The target is an acyl carrier protein from bacteria, a small protein that carries growing fatty acid chains; this sequence may be one domain of it: MTTANVEQKVKNIIADQLGVGEDEIKITSSFIEDLGADSLDIVELVMAMEEEFEVEIPDEEAENIKTVQDAVNYITTHKK
The starting design is an antibody Fv, with a heavy-chain variable domain (HC) and a light-chain variable domain (LC): VH: EVQLQQSGPELVKPGASVKVSCKASGYIFIYSIVYWVKQNHGESLEWIAYIEHANDNTFYNQKFQGKATVTLDKSSSTAFMHLNSLTSEDSAVYYCARIGLYETFWGQGTLVTVSA VL: QAVVTQESALTTSPGETVTLTCRSSTGAITKSNRPNWVQEKPDHLFSGLIGVTNRRDPGVPARFSGSLTGDKAVLTITGAQTEDEAIYFCALWQNKQLVFGGGTKLTVL

Co-folded model of the target and the binder:
């Protein structure tokens, strides 16, 4: 799976979970500050990404996933 | 894992205030939230409020606006709920719960008894 | 504010499948309501069961499953056991509010 494919799937998850349009989501977007996620949204986004990409995201790593870029980087580094 | 330890039972007079504590031990996920519930004698649960660990944002059930105030002391990993102007209707068991990444942890409850 | 409705009591037997339901006065329950289930055992022992729709908390037996069916959130216990005798609360999130159902007392005989 390419980085571009990962990025598109992450944006799809964010759009579904946060109820935002995909055109509002940039690679630099912050989940909280730019996309309006609250703490429960972050938990659900992490769980959805684990499911889609079959990766494990420990609590400590999830705390470092603050932007779309952070999510894409984590997934591309840890994808089986 | 995370364990939540609440403060002990309170016996107070009408008009008094009480502050219930909820101390977390173990690792605390930064995006966790702590919420508080009241368990009435009929075994029903009423949500009171929650506070987000990361940013201290608070959200209240309208029924408890002005009655309850929730706070968080990150240095001691302790959440607090302050109840003011107590009446006999406030007599209940109060619980804290923390929503982590994968599971919800519950405190053991704090009995508050308001008696003349 | 939403009213969340559950069966007040259900009785089942060991080995049976039992289904607990959760309905909202505001309409169909969706994933955006983050339906979740909490178990209360004797002596006010609360523990999380299902955190979001179908996600079991760690250590929760596989016989517990959560789902959305029609307009409702559903907790299914496949092969109920005597230790499953408890009160089960569903809770829904809506507009930064958390609303608990009245709880279902499950008796296992």
């Amino acid at each position: 799976m390419t980085t571009a494919n990962v990025e598109q799937k992450v944006k799809n998850i964010i759009a579904d979970q946060l109820g935002v349009g995909e055109d509002e989501i940039k690679i630099t977007s912050s989940f909280i500050e730019d996309l309006g996620a609250d703490s429960l949204d972050i938990v659900e986004l992490v769980m959805a990404m684990e499911e889609e990409f079959e990766v494990e995201i420990p609590d400590e790593e999830a705390e470092n996933i603050k932007t779309v870029q952070d999510a894409v980087n984590y997934i591309t580094t840890h994808k089986k | 894992e995370v364990q939540l330890q609440q403060s002990g039972p309170e016996l107070v007079k009408p008009g008094a205030s009480v502050k219930v504590s909820c101390k977390a031990s173990g690792y605390i996920f930064i995006y966790s939230i702590v919420y508080w519930v009241k368990q009435n004698h009929g075994e029903s649960l009423e949500w009171i409020a929650y506070i987000e660990h990361a940013n201290d944002n608070t959200f209240y059930n309208q029924k408890f606006q002005g009655k309850a105030t929730v706070t968080l002391d990150k240095s001691s990993s302790t959440a607090f709920m302050h109840l003011n102007s107590l009446t006999s209707e406030d007599s209940a068991v109060y619980y804290c719960a923390r929503i982590g990444l994968y599971e919800t942890f519950w405190g053991q409850g704090t009995l508050v008894t308001v008696s003349a | 504010q939403a009213v969340v409705t559950q069966e007040s009591a259900l009785t089942t037997s060991p080995g049976e499948t039992v289904t607990l339901t959760c309905r909202s006065s505001t309409g169909a329950i969706t994933k955006s309501n983050r339906p979740n289930w909490v178990q209360e055992k004797p002596d006010h022992l609360f523990s999380g069961l299902i955190g979001v729709t179908n996600r079991r908390d760690p250590g929760v037996p596989a016989r517990f499953s959560g789902s959305l069916t029609g307009d409702k959130a559903v907790l299914t216990i496949t092969g109920a056991q005597t230790e499953d005798e408890a009160i089960y609360f569903c809770a829904l999130w809506q507009n930064k509010q958390l609303v608990f159902g009245g709880g279902t007392k499950l008796t296992v005989l």

Residues are numbered sequentially along each chain shown, not by an antibody numbering scheme. Every structure and every binding effect described here is computed; nothing has been measured.

The site lies mostly on helices and is strongly acidic. Target Asp38, Asp41, Glu44, Glu50, Glu51, Asp59, Glu60 and Glu63 supply negative charge, while Ile32, Leu40, Ile42, Val43, Val46 and Met47 offer greasy surface between them. In the starting model, HC loops cover the stretch from Asp59 to Glu63 and the patch around Ser39, Leu40 and Val43. LC loops sit over Asp38, Leu40, Asp41, Glu44 and Met47. Each variant below is built on the template, meaning the best design so far, and is compared with it.

Q: What happens when LC Asn33, in CDR-L1, becomes an acid: Asn33→Asp?

A: Predicted affinity holds steady, and the template is unchanged. Neither Asn33 nor Asp33 makes a steady contact with the target, which probably explains why the new negative charge matters so little. Elsewhere, HC Ile33 picks up a contact with target Ser39, with no visible benefit.

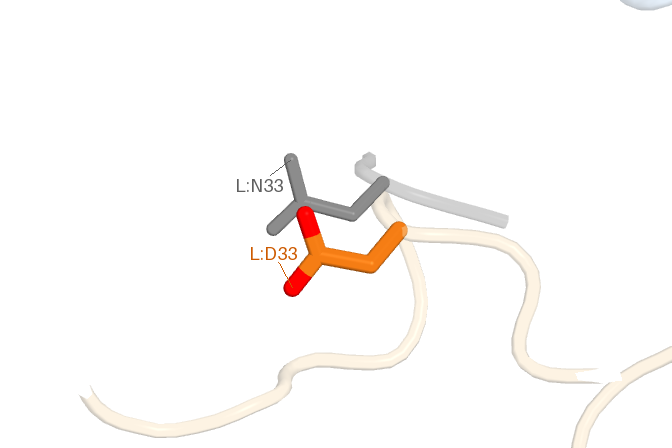
LC Asn33→Asp, old side chain gray and new one orange, with no target residue close enough to be drawn. Here and below, any dashes link polar atoms that lie close in one sampled model; the discussion ignores those that don't recur across predictions.

Q: HC Tyr31 sits in CDR-H1. What does a smaller, polar side chain do there, in Tyr31→Asn?

A: Predicted affinity falls sharply, so the template keeps its tyrosine. Tyr31 rests against target Ile32, Ser39 and Ile42; Asn31 still meets Ser39 and Ile42 but no longer reaches Ile32. A likely reason is that asparagine is too small and too polar to replace the aromatic ring beside two isoleucines.

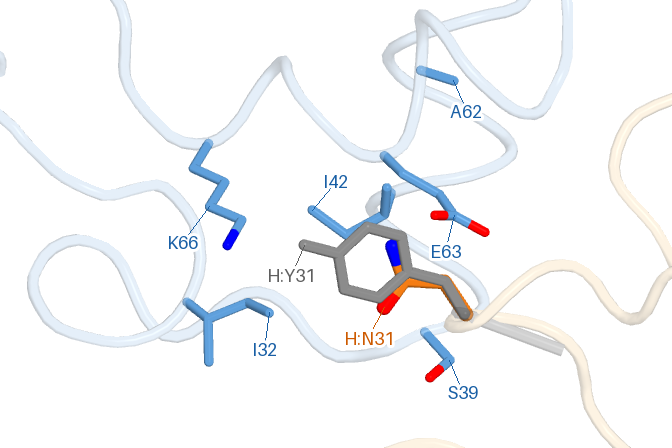
HC Tyr31→Asn, shown with target Ile32, Ser39, Ile42, Ala62, Glu63 and Lys66.

Q: Also in CDR-H1, what does one added hydroxyl do in HC Phe29→Tyr?

A: Predicted affinity falls, and the change is not kept. Phe29 lies against target Asp59, Ala62 and Glu63. Tyr29 keeps the last two but loses Asp59, and the neighboring HC Ile30 loses its backbone hydrogen bond to Glu63. The extra polar group gains no hydrogen bond of its own, so it may simply disturb a good fit.

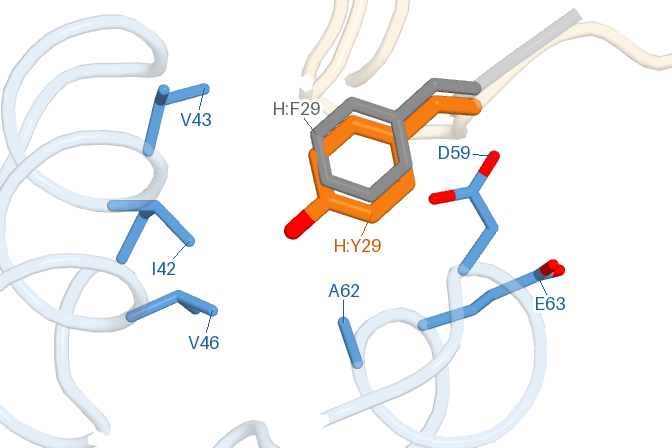
HC Phe29→Tyr, shown with target Ile42, Val43, Val46, Asp59, Ala62 and Glu63.

Q: In CDR-H2, what if an acid is kept but shortened, as in HC Glu52→Asp?

A: There is no real shift in predicted affinity, and the template stays as it is. Glu52 touches target Ser39 but also sits close to Asp38, which carries the same charge. Asp52 adds hydrogen bonds to Ser39, both to its side chain and to its backbone, yet remains near Asp38. Perhaps the lasting repulsion offsets the new bonds.

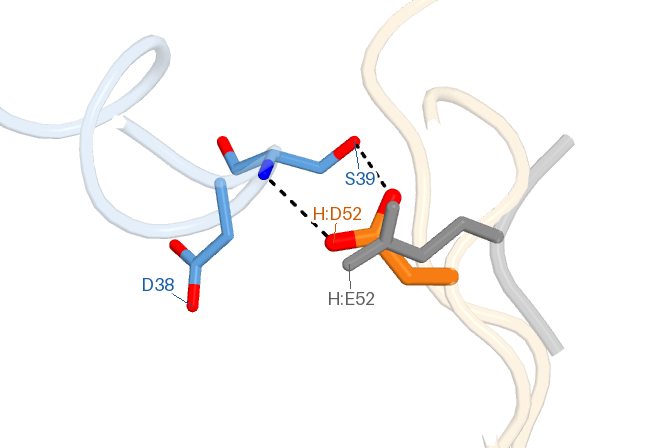
HC Glu52→Asp, shown with target Asp38 and Ser39.

Q: HC Leu101 is in CDR-H3. What if its side chain is removed altogether, in Leu101→Gly?

A: Predicted affinity falls, and leucine remains in the template. Leu101 nestles against target Val43, Val46 and Asp59, whereas Gly101 makes only faint contact with Val43 and Asp59. Next door, HC Tyr102 gains Met47 but loses its hydrogen bonds to Glu50 and to the backbone of Ile57. The missing greasy bulk probably hurts, though the change at Tyr102 may contribute too.

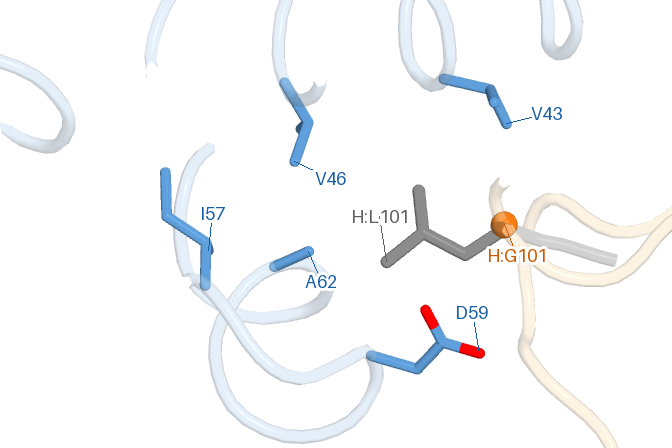
HC Leu101→Gly, shown with target Val43, Val46, Ile57, Asp59 and Ala62.

Q: What becomes of that neighbor, also in CDR-H3, when it turns purely greasy: HC Tyr102→Leu?

A: This variant suffers a large drop in predicted affinity and is set aside. Tyr102 hydrogen-bonds to target Glu50 and to the backbone of Ile57, and also lies against Glu50. Leu102 makes no steady contact at all. Leucine cannot hydrogen-bond through its side chain, which is a plausible reason for so heavy a cost beside an acid.

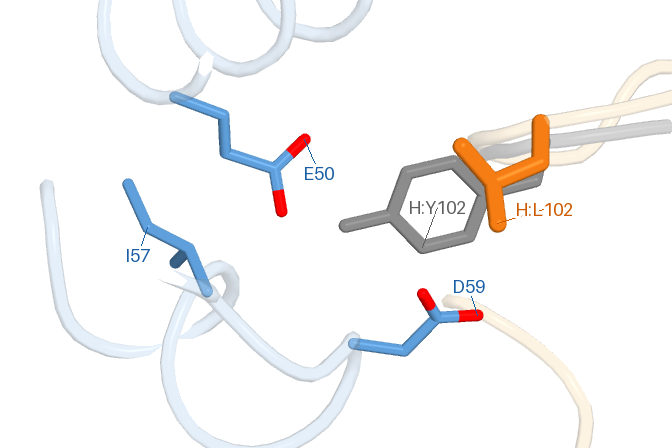
HC Tyr102→Leu, shown with target Glu50, Ile57 and Asp59.

Q: In CDR-L1, can a large aromatic ring stand in for a positive charge, as in LC Arg34→Trp?

A: Predicted affinity falls, so arginine stays. Arg34 forms salt bridges with target Asp38, Asp41 and Glu44 and also touches Leu40. Trp34 keeps Leu40 and adds Val43 and Met47, while LC Lys31 gains a salt bridge with Glu51. These gains do not make up the difference, probably because tryptophan cannot answer the cluster of acids.

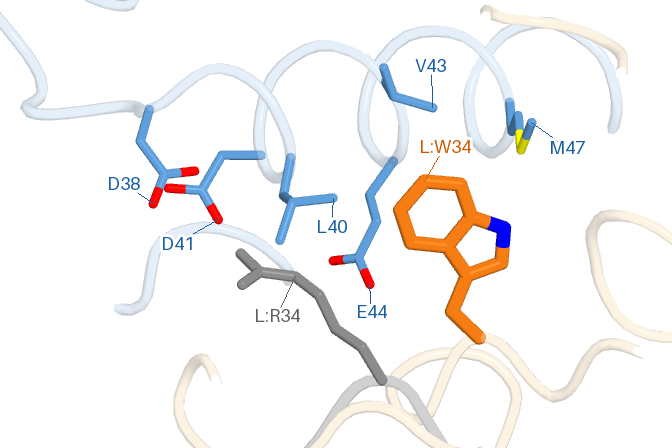
LC Arg34→Trp, shown with target Asp38, Leu40, Asp41, Val43, Glu44 and Met47.

Q: If the target is so acidic, what does a new positive charge do in CDR-H1, in HC Ile28→Arg?

A: Predicted affinity falls steeply, and isoleucine is retained. Both Ile28 and Arg28 make only slight contact with target Glu63, and the arginine forms no salt bridge. Around it, HC Tyr27 trades its hydrogen bond to Glu63 for one to Asp59, HC Phe29 gains Val43, and HC Tyr31 loses Ser39. These modest shifts do not fully explain the size of the fall.

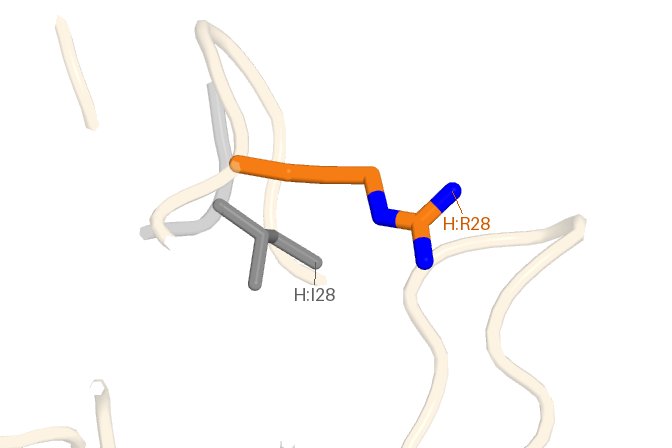
HC Ile28→Arg, with no target residue close enough to be drawn.

Q: HC Ala54 is a tiny residue in CDR-H2. What does a large aromatic one do there, in Ala54→Tyr?

A: Predicted affinity rises, and Tyr54 is carried forward in a new template. Ala54 has no steady contact with the target, while Tyr54 reaches Ile32. HC Ile33 also gains Ser39, but that same contact appeared in earlier variants that did not improve. The bulky ring's contact with a greasy residue is therefore the likelier source of the gain.

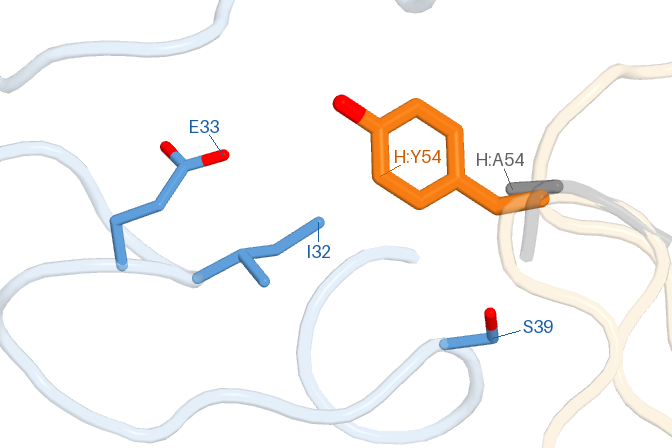
HC Ala54→Tyr, shown with target Ile32, Glu33 and Ser39.

Q: With Tyr54 in place, what does proline do in CDR-H3, in HC Gly100→Pro?

A: Predicted affinity falls, and the template keeps glycine. The residue itself changes little: Gly100 grazes target Val43, and Pro100 grazes Val43 and Asp59. The larger differences are nearby. HC Tyr102 gives up its contact and hydrogen bond with Glu50 for a contact with Met47, and HC Ile33 loses Ser39, although HC Glu52 gains a hydrogen bond to the backbone of Ser39. The loss of Glu50 may matter most.

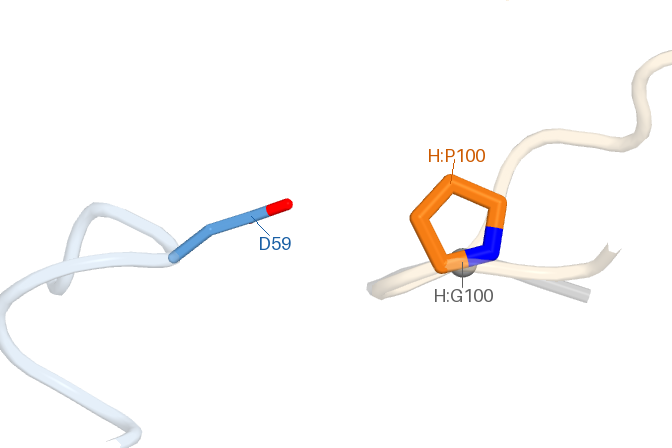
HC Gly100→Pro, shown with target Asp59.

Q: What if the charge at the CDR-L1 arginine is reversed, in LC Arg34→Asp?

A: The result is a large fall in predicted affinity, and Arg34 stays. In the current template it forms salt bridges with target Asp41 and Glu44 and touches Leu40. Asp34 keeps only Glu44, now as a neighbor of like charge. Repulsion in place of attraction is the natural explanation.

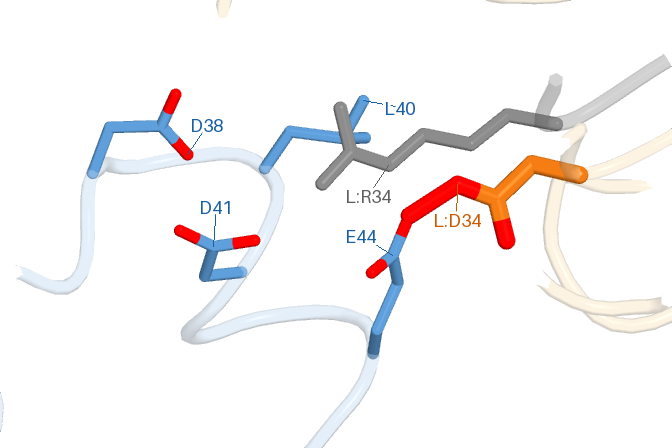
LC Arg34→Asp, shown with target Asp38, Leu40, Asp41 and Glu44.

Q: Back in CDR-H3, what if the tyrosine beside target Glu50 becomes positively charged: HC Tyr102→Arg?

A: Predicted affinity rises, and Arg102 joins Tyr54 in the template. Tyr102 hydrogen-bonds to Glu50 and to the backbone of Ile57. Arg102 keeps the Ile57 bond and forms salt bridges with both Glu50 and Asp59. A positive side chain that meets two acids probably suits this spot better than a neutral one.

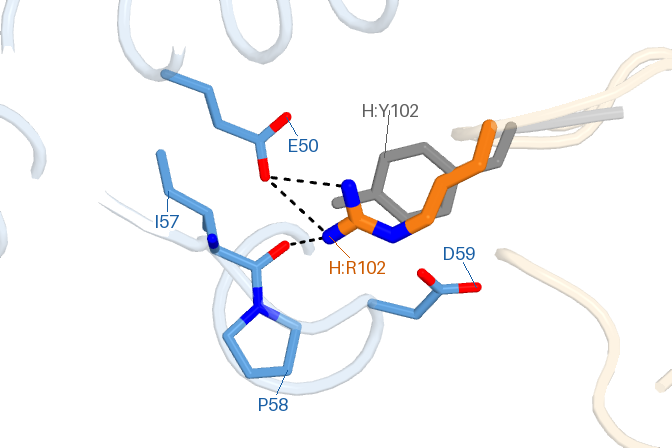
HC Tyr102→Arg, shown with target Glu50, Ile57, Pro58 and Asp59.

Q: What does a smaller ring do at the start of CDR-H1, in HC Tyr27→His?

A: Predicted affinity stays level, and tyrosine remains. Tyr27 touches target Asp59 and Glu60 and hydrogen-bonds to Glu63. His27 loses the first two contacts but preserves the bond, which may be why so little changes.

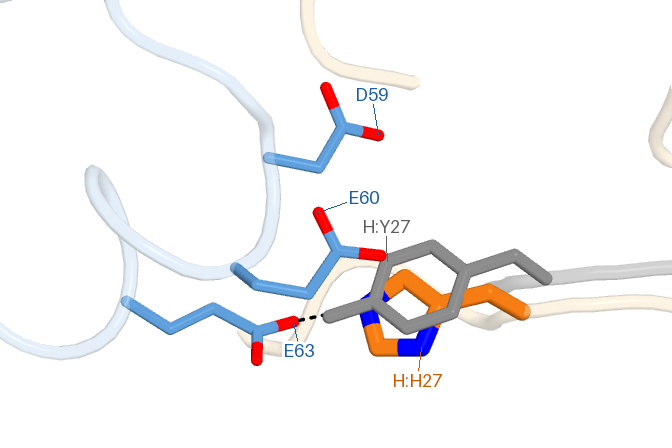
HC Tyr27→His, shown with target Asp59, Glu60 and Glu63.

Q: Does HC Tyr31→Asn behave differently now that the template carries Tyr54 and Arg102?

A: Predicted affinity falls again, plainly though less severely than before, and Tyr31 stays. The contacts tell the same story: Asn31 holds on to target Ser39 and Ile42 but loses Ile32. Even with Tyr54 also touching Ile32, the smaller polar residue seems a poor substitute.

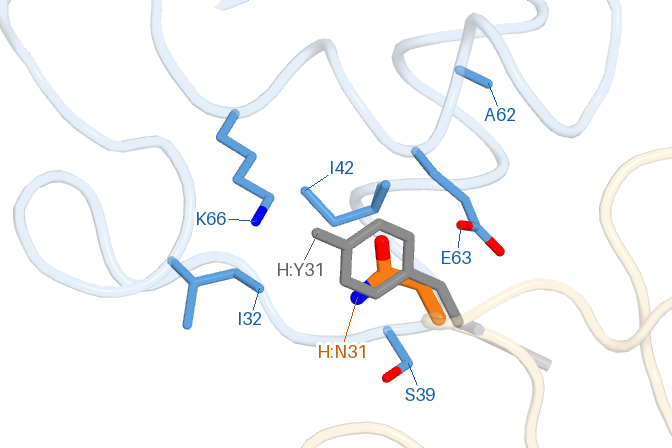
HC Tyr31→Asn on the newer template, shown with target Ile32, Ser39, Ile42, Ala62, Glu63 and Lys66.

Q: In CDR-L2, what does a long positive side chain do in place of a short neutral one, in LC Thr53→Arg?

A: Predicted affinity rises, and Arg53 enters the template. Thr53 has no steady contact with the target. Arg53 forms a salt bridge with Glu51 and lies against Glu44, Met47, Ala48 and Glu51, while HC Phe29 loses a contact with Val43. Added reach and a charge opposite to the target's probably both help.

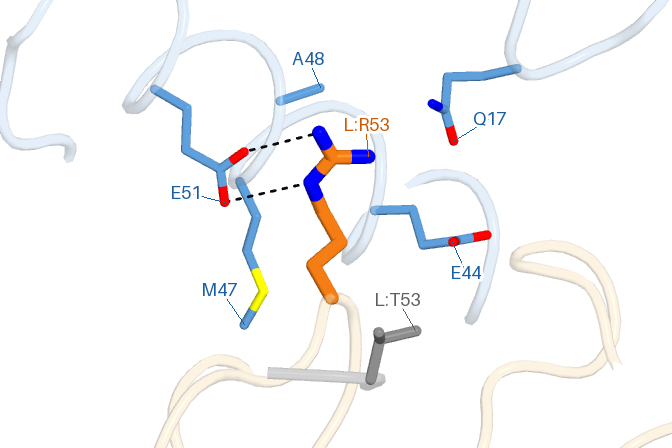
LC Thr53→Arg, with the old binder laid onto the new pose and target Gln17, Glu44, Met47, Ala48 and Glu51 shown.

The best design overall carries HC Ala54→Tyr/HC Tyr102→Arg/LC Thr53→Arg, and its predicted affinity is far above that of the start: VH: EVQLQQSGPELVKPGASVKVSCKASGYIFIYSIVYWVKQNHGESLEWIAYIEHYNDNTFYNQKFQGKATVTLDKSSSTAFMHLNSLTSEDSAVYYCARIGLRETFWGQGTLVTVSA VL: QAVVTQESALTTSPGETVTLTCRSSTGAITKSNRPNWVQEKPDHLFSGLIGVRNRRDPGVPARFSGSLTGDKAVLTITGAQTEDEAIYFCALWQNKQLVFGGGTKLTVL

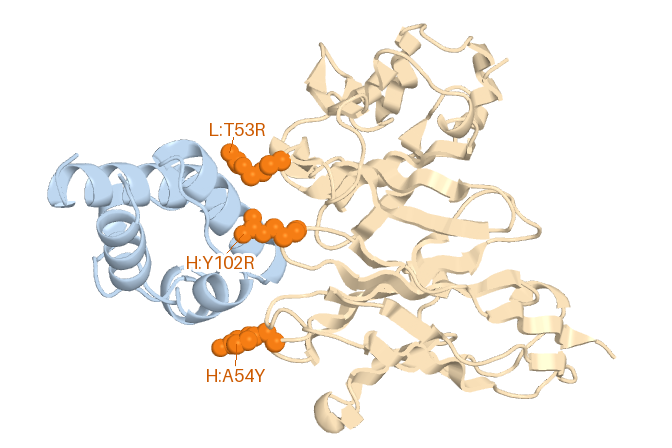
The whole final complex, target pale blue and binder pale orange, with the side chains that differ from the start as orange spheres.

What does this target want from a binder? The predictions favor positive side chains placed where they can actually meet its acids. LC Arg34 answers Asp41 and Glu44, HC Arg102 answers Glu50 and Asp59, and LC Arg53 answers Glu51. Charge alone is not enough: HC Arg28 finds no salt bridge, and its variant fares badly.

Between the acids, the predictions favor greasy or aromatic bulk. HC Tyr31 and HC Tyr54 both serve Ile32, HC Leu101 fills the space by Val43 and Val46, and HC Phe29 does better without a hydroxyl. HC Tyr27 is more forgiving, since histidine keeps the bond to Glu63.

The changes to avoid are an acid or a neutral ring at LC 34, a purely greasy residue at HC 102, and a shrunken side chain at HC 31 or HC 101. Proline at HC 100 is also disfavored, for reasons the contacts only partly show. An acid is not always harmful: it is tolerated at LC 33, away from steady contact, and HC 52 accepts either acid, though no neutral or positive residue has been tried there.